Replacements in a nanobody designed against a bacterial CheW-like protein

The starting design was a 124-residue nanobody modelled against a bacterial CheW-like domain-containing protein, where it lay across several strands and a neighbouring loop.

Target sequence: MHSEELEIYPIDHRGKVYSIITATDMTFREVRGMLDWLAGQDAFPPSPDDGFPGSGKLFTCVIEGVVLEVDVQGFEVLVLRRSGPE

Starting nanobody: QVQLVESGGGLVQAGDSLRLACAASGITSIIYIMGWFRQAPGKEREYIARIVLVTGNTYYADSVKGRYTISRDNAKNTAYLQMNSLKPEDTANYYCAAKTVTLRGGGLYVSDYWGQGTQVTVSS

Predicted structure:
């Protein structure tokens, strides 16, 4: 039982290392799909440079029917809420 | 309550080095980024460096790149800033900052915390 615990972990995806911050269960497929979608939205800088200061960039994306509200700060990705097939 | 305490500031000569430390205490949430800003009199605060605690990834502003190195000690929730080849224009009040994340009511909330600052003065 892990959905109520905050986790922060690195993931190597397409040659870049991201930090994923989440309190929800996510499969690797969901995380990689989210990262690919975010890359298509120009969510990430060419290099890690703006993870501090200020607010990140907010996105709402849908991955396989799951709605993700996401805050992107440089290469740090916070999954603020996960809604959908529960 | 999270408190950030900077240390290591002082008066030095141009060309000298200093090492700043930022220690976090009172932690009831998770710190995922720690960083440094500086502010000289009459100027806006400048973002200069940060480190992602879980990955070790770093960022440096162009003004300090190659001269400053940020590092971490995750066991102590402490970040360090090694400042080399200091110049008079590096004179400023240096602030530590941290981004934290808290789980509340089914969602994540981000908060920023700031230290009180430590003065660095570089004379020629």
């Amino acid at each position: 039982m892990h959905s109520e615990e905050l986790e922060i972990y690195p993931i190597d995806h397409r040659g870049k290392v991201y930090s994923i911050i989440t309190a929800t269960d996510m499969t690797f497929r969901e995380v990689r799909g989210m990262l690919d979608w975010l890359a298509g939205q120009d969510a990430f800088p060419p290099s890690p440079d703006d993870g501090f200061p200020g607010s990140g960039k907010l996105f709402t994306c849908v991955i396989e029917g799951v709605v993700l509200e996401v805050d992107v700060q440089g290469f740090e990705v916070l999954v603020l809420r996960r809604s959908g097939p529960e | 309550q999270v408190q950030l305490v900077e240390s290591g500031g002082g008066l030095v000569q141009a060309g000298d080095s200093l090492r700043l430390a930022c220690a976090a205490s009172g932690i009831t949430s998770i710190i995922y980024i720690m960083g440094w800003f500086r502010q000289a009199p009459g100027k806006e605060r400048e973002y200069i460096a940060r480190i992602v605690l879980v990955t070790g990834n770093t960022y440096y502003a162009d003004s300090v790149k190659g001269r400053y190195t940020i590092s971490r000690d995750n066991a102590k929730n402490t970040a360090y800033l090694q400042m080399n080849s200091l110049k008079p224009e590096d004179t400023a009040n240096y602030y530590c900052a941290a981004k934290t994340v808290t789980l509340r009511g089914g969602g994540l909330y981000v908060s920023d915390y700031w230290g009180q600052g430590t003065q660095v003065t570089v004379s020629s």

Residues are numbered sequentially along each chain, not by an antibody scheme, and belong to the nanobody unless marked as the target's. Every structure and outcome here reflects a computational prediction, not an experiment.

On the strands, I30, Y32, V54, V101, L108 and V110 covered a hydrophobic patch formed by target L6, I8, I21, L78 and L80, and the backbone of L108 hydrogen-bonded to that of target L80. At the loop, I33, F37, Y47, R50, A97 and K99 gathered around target F52. The target's polar Q73 and E76 also lay in the interface. Each new design was made from the running best and compared with it.

The first design carried I33S in CDR1, where the isoleucine had rested against target F52 and E76. Computed binding went up, and this became the running best. The serine only grazed target G51, but Y47 now met target P48, R50 met target D50, and Y59 hydrogen-bonded to the backbone of target F75. Removing a branched side chain probably let its neighbours settle closer to the target.

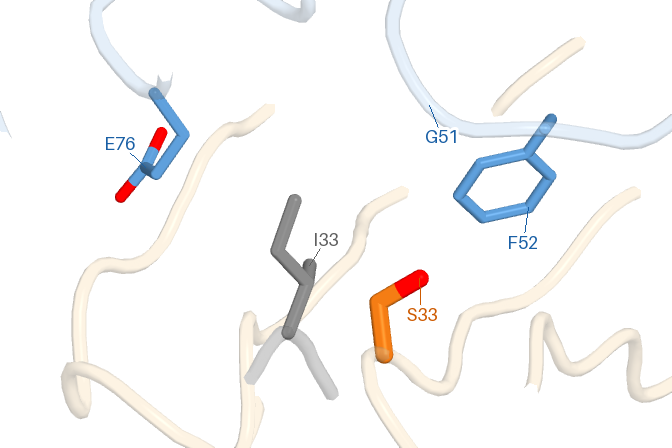
I33S beside target G51, F52 and E76, with the old side chain in gray, the new one in orange and target residues in blue. Here and below, any dashes link polar atoms that lie close in one sampled model; the text follows the consensus of the predictions, so the two can differ.

G35F replaced a CDR1 glycine that had only brushed target F52. The replacement was predicted to be neutral and was not kept. The new ring lay against target F52 and K65 gained a salt bridge to target D49, but F37 lost its own contact with target F52. One aromatic ring seems to have taken over another's job.

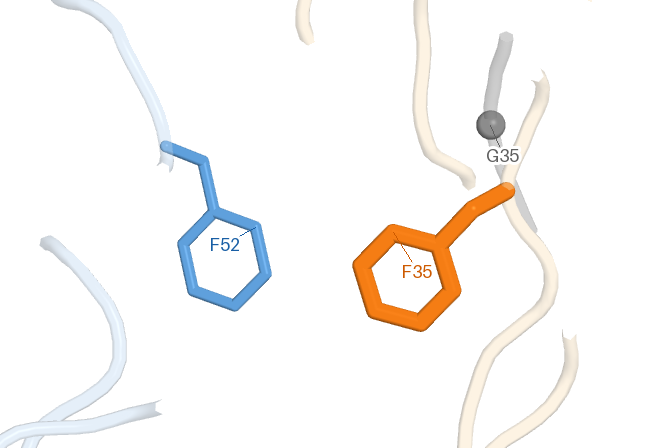
G35F with target F52.

Next came Y32W+G105N+L108W. Y32 in CDR1 had covered target I21 and L78. In CDR3, G105 had no steady partner, while L108 sat among target L6, I21, T22, A23 and L80. Computed binding fell sharply. W32 added target Q73 and E76 and N105 stayed free, whereas W108 lost target I21 and T22 and a backbone hydrogen bond to target R81. Tryptophan may have been too bulky for the leucine's site, although the three replacements could not be judged separately.

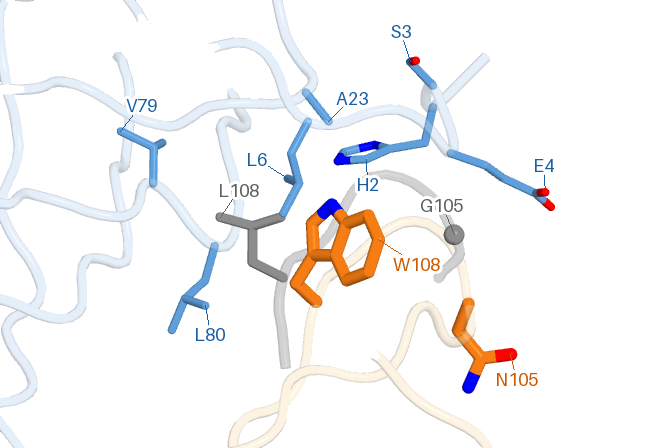
L108W and G105N with target residues including E4, L6, A23 and L80.

V54G+G107E+D112Y altered a CDR2 valine touching target I8, a CDR3 glycine skimming target A23, L80 and R81, and a CDR3 aspartate against target P53. The combination was predicted to be deleterious. G54 had no lasting contact, E107 leaned on target R81, and Y112 moved to target G54 and S55. Around target E76, R50 gained a salt bridge and T55 lost a hydrogen bond. Uncovering target I8 or P53 might explain the decline, but this design isolated neither.

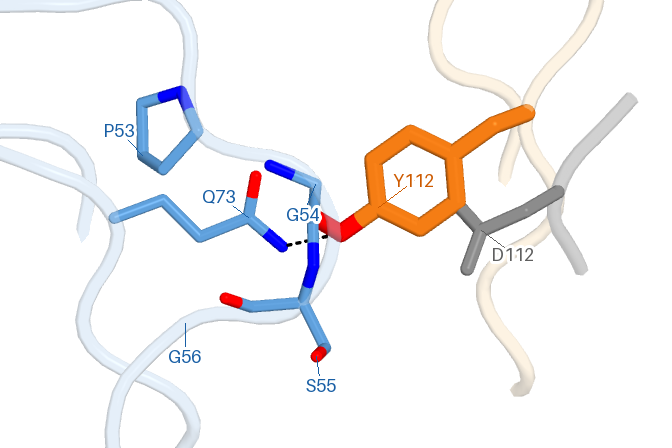
D112Y with target P53, G54, S55, G56 and Q73.

In CDR2, T55E replaced a threonine that hydrogen-bonded to target E76. Computed binding went down. The glutamate lay against target P10 instead, the nanobody shifted, and N57 also lost its hydrogen bond to target E76. A likely reason is that a hydroxyl can donate a hydrogen bond to a carboxylate, whereas a second carboxylate repels it.

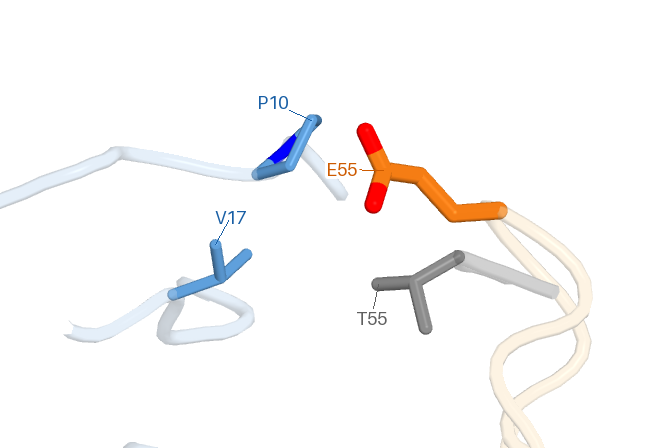
T55E with target P10 and V17, the old binder superimposed on the new pose.

G106I put a branched side chain on a CDR3 glycine that had lightly touched target A23 and T24. It was predicted to be strongly deleterious. The isoleucine made only glancing contact with target T24, L80 and R82. Meanwhile L108 lost target I21, and Y59 and K99 lost hydrogen bonds to the target backbone. Glycine allows backbone angles that isoleucine resists, so the loop's shape may have depended on it.

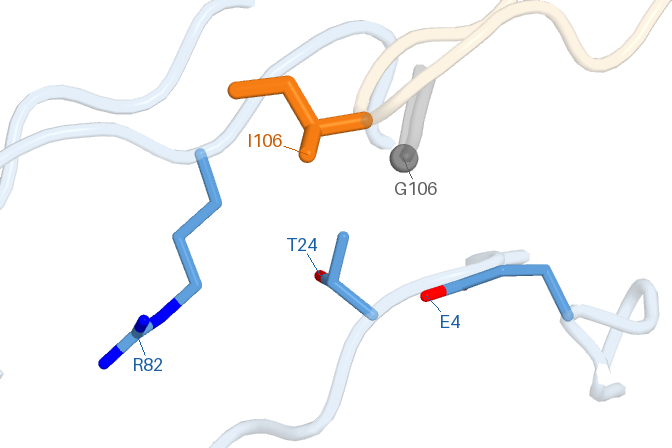
G106I with target E4, T24 and R82.

The next design was R50L+V54W+D112I. R50 in CDR2 had lain along target D50, G51 and F52, hydrogen-bonding to the backbone of the first, while V54 touched target I8 and D112 touched target P53. Predicted binding declined. L50 met target F52 and Q73, W54 spread over target L6, I8 and I21, and I112 had no steady partner. Both position 50 and K99 lost backbone hydrogen bonds with the target loop, which perhaps outweighed the wider hydrophobic cover on the strands.

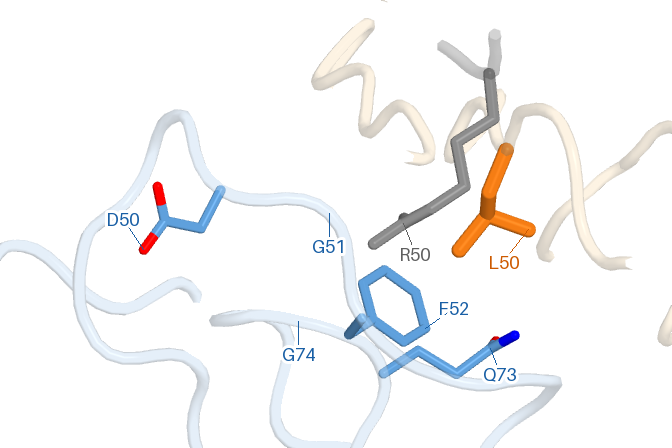
R50L with target D50, G51, F52, Q73 and G74.

Y32F+V54G+Y109R involved all three CDRs: Y32 had contacted target I21 and L78, V54 target I8, and Y109 target R81. Computed binding was essentially unchanged, so the running best stood. In a shifted pose, F32 kept the tyrosine's partners and added target Q73 and E76, G54 made only faint contacts, and R109 made no stable ones. The valine was evidently dispensable in this setting, though gains and losses may have cancelled.

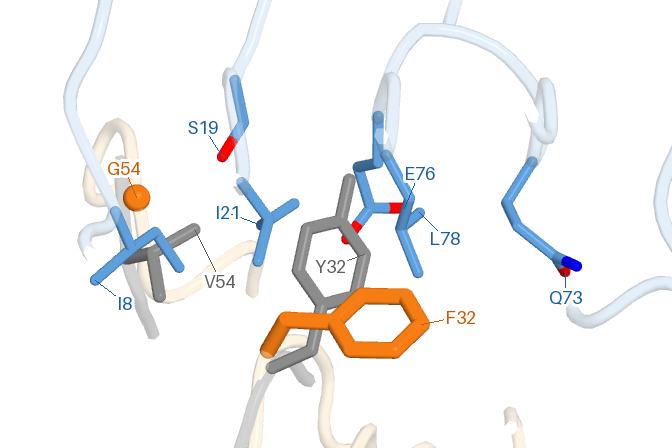
Y32F and V54G with target I8, S19, I21, Q73, E76 and L78, the old binder superimposed on the new pose.

V54R changed only the valine beside target I8. A large drop in computed binding followed. The arginine still reached target I8, and R50 gained a salt bridge to target E76, but T55 and N57 lost contacts with that glutamate and Y59 lost its bond to the backbone of target F75. A long, charged side chain at this hydrophobic spot may have disturbed the rest of CDR2.

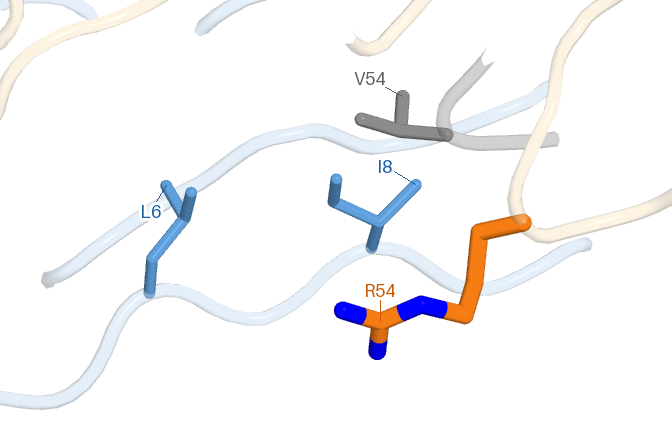
V54R with target L6 and I8.

G35Y returned to the CDR1 glycine at the edge of target F52. The prediction was neutral, and the glycine stayed. The tyrosine contacted target F52 and hydrogen-bonded to target Q73, while Y47 lost target P48 and F52. As with phenylalanine, a ring here appeared to displace existing contacts as it made new ones.

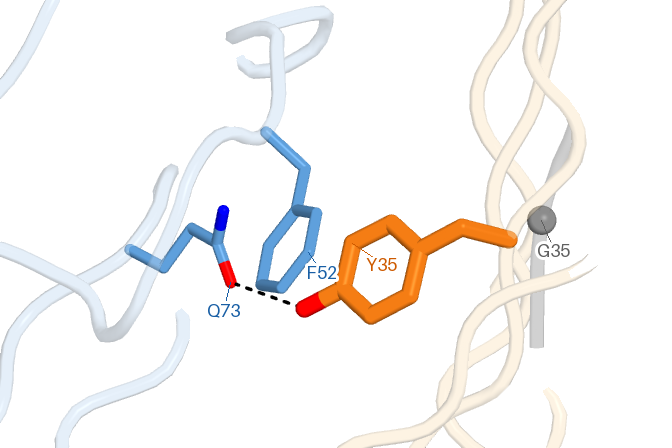
G35Y with target F52 and Q73.

Y32S+A97D+K99R replaced the tyrosine over target I21 and L78 along with two CDR3 residues. A97 had touched target F52 and P53, and K99 had run alongside target G51, F52 and Q73, bonding to the backbone of target F52. The set was predicted to be highly deleterious. The pose moved, leaving S32 with marginal contacts, D97 with no steady ones and R99 with just a hydrogen bond to target Q73. F37 also came away from target F52. Both hydrophobic regions probably suffered, though no single replacement could be blamed.

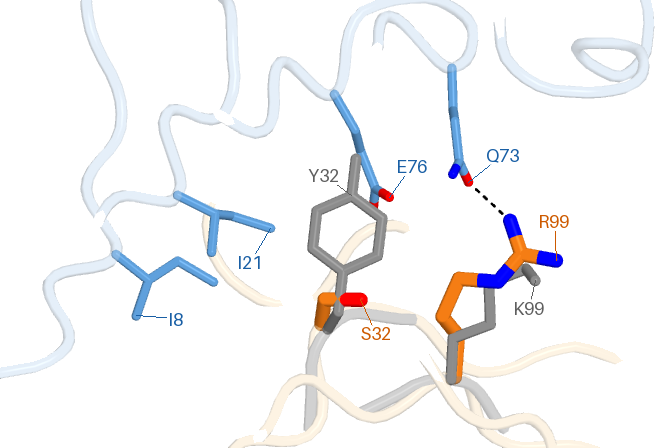
K99R and Y32S with target I8, I21, Q73 and E76, the old binder superimposed on the new pose.

G107E was then tried alone, at the glycine that skimmed target A23, L80 and R81. It was predicted to be beneficial and joined I33S in the running best. The glutamate rested against target R81, although L108 lost its backbone hydrogen bond to that residue and K99 lost its bond to target F52. Opposite charges plausibly helped, even though no salt bridge was modelled. In hindsight, the decline with V54G+G107E+D112Y probably involved one or both of the other replacements.

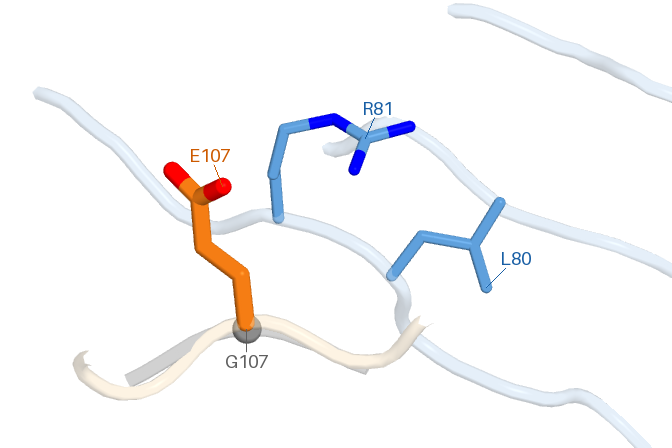
G107E with target L80 and R81.

L108E replaced the CDR3 leucine, which now lay among target L6, T22, A23, L78 and L80. Computed binding went down steeply. The glutamate retained the backbone pairing with target L80 and bonded to the backbone of target A23, but it lost target L6 and L78, and the pose shifted. A new hydrogen bond was presumably poor compensation for placing a charge on a hydrophobic surface.

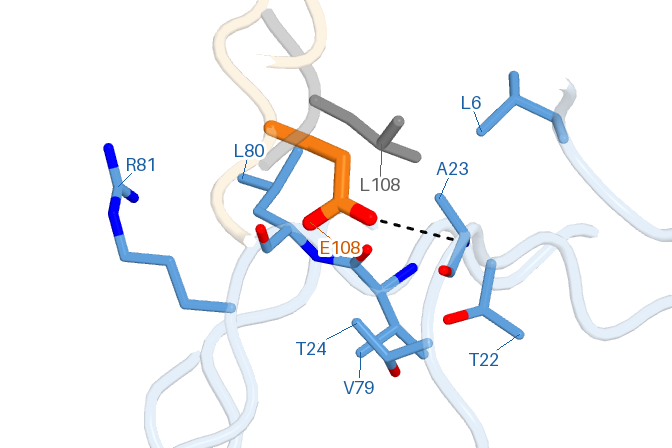
L108E with target residues including L6, T22, A23 and L80.

G105R changed a CDR3 glycine with no regular partner on the target. Computed binding held level, and the design was set aside. The arginine merely brushed target H2, suggesting that this position faced mostly solvent.

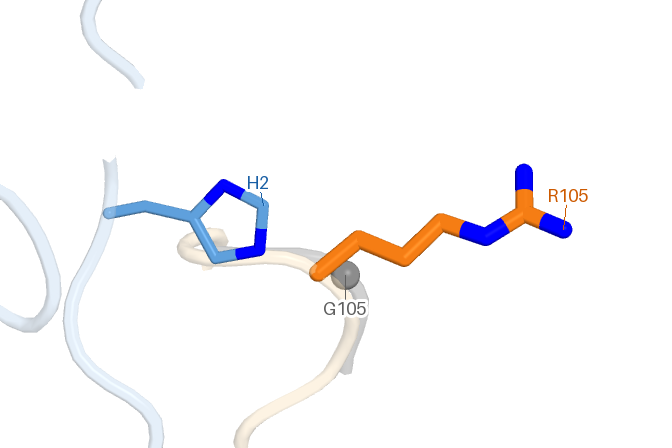
G105R with target H2.

In S33A+V52I+G105R, neither S33 nor G105 had been in steady contact, while V52 in CDR2 had touched target E76. Computed binding rose, and all three replacements entered the running best. A33 reached target F52, as did R50 and A97, while I52 stayed on target E76 and R105 remained free. Because G105R alone had been neutral, the gain probably came from S33A, V52I or both. Alanine may have offered the target's ring a nonpolar surface without the bulk of the original isoleucine.

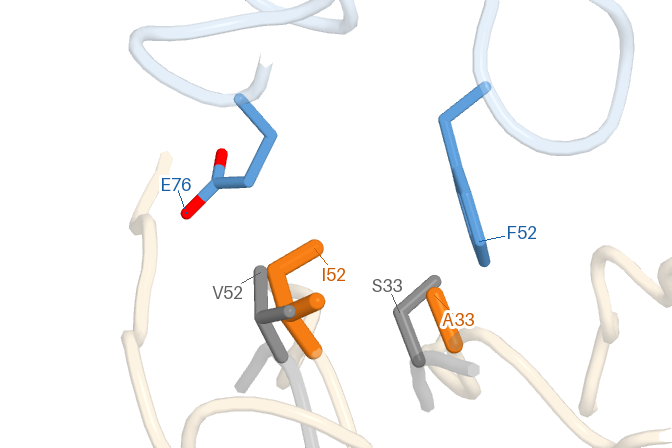
V52I and S33A with target F52 and E76.

I52H+Y59L+G106N followed. I52 had touched target E76, and G106 had lightly met target A23, T24 and L80. Y59 in CDR2 had lain against target G74 and E76, hydrogen-bonding to target E76 and the backbone of target F75. The predicted effect was severely deleterious. In a shifted pose, H52 bonded to target S19, L59 met only target P48, and N106 made slight contacts. The tyrosine's hydrogen bonds were gone, as was that from N57 to target E76. Either this polar loss or the removal of glycine 106 could have contributed.

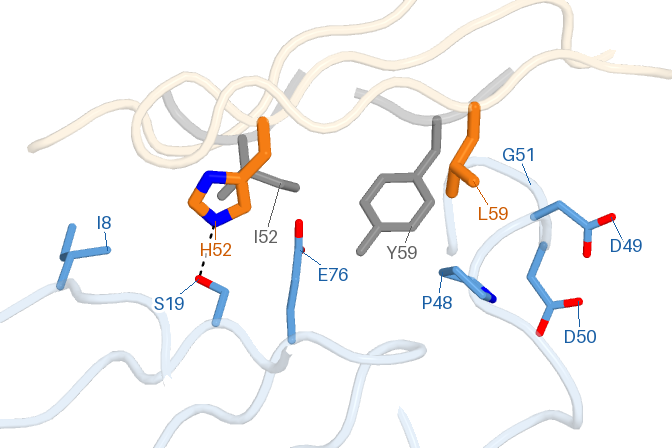
Y59L and I52H with target residues including S19, P48 and E76.

L108M exchanged the leucine on target L6, A23, L78 and L80 for an unbranched hydrophobic residue. Computed binding dropped a long way. Methionine kept the backbone pairing with target L80 and added target I21, T22 and V79, but lost target A23 and the backbone hydrogen bond to target R81, which the running best had regained. These contacts do not readily explain so large a fall, though methionine's greater flexibility may have carried a cost.

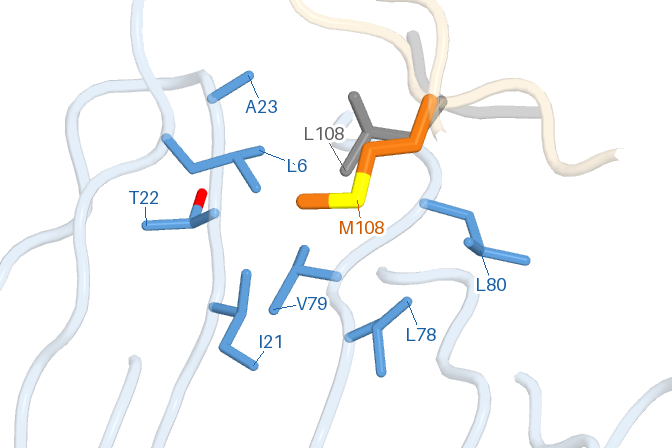
L108M with target L6, I21, T22, A23, L78, V79 and L80.

The best design overall was the one produced by S33A+V52I+G105R, which differed from the start by I33A+V52I+G105R+G107E. Its predicted binding was far better than the starting design's, and its interface was modelled with confidence.

Final nanobody: QVQLVESGGGLVQAGDSLRLACAASGITSIIYAMGWFRQAPGKEREYIARIILVTGNTYYADSVKGRYTISRDNAKNTAYLQMNSLKPEDTANYYCAAKTVTLRRGELYVSDYWGQGTQVTVSS

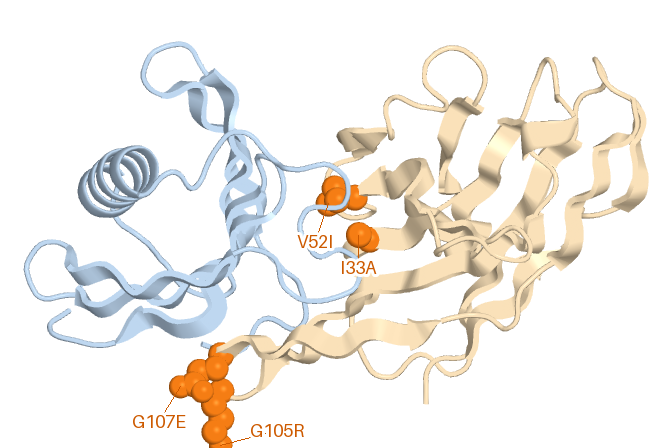
The whole final complex, with the target in pale blue, the binder in pale orange and side chains that differ from the start as orange spheres.

On the target's hydrophobic strands, the predictions favored leucine at 108, with its backbone paired to target L80. Glutamate and methionine each lowered computed binding greatly, as did a combination containing tryptophan. They also favored keeping an aromatic residue at 32 over target I21 and L78, though that evidence came only from combinations, and avoiding arginine at 54 beside target I8. Nearby, glycine was preferred at 106 and glutamate at 107, next to target R81, while 105 accepted either glycine or arginine.

Around target F52 and P53, the predictions favored a small residue at 33, alanine or serine, within a pocket completed by F37, R50, A97 and K99. Designs that replaced any of the last three fared worse, always alongside other changes, and an extra ring at 35 brought no net gain. At target E76, they favored an aliphatic side chain at 52 and hydrogen-bond donors such as N57 and Y59, with no negative charge at 55.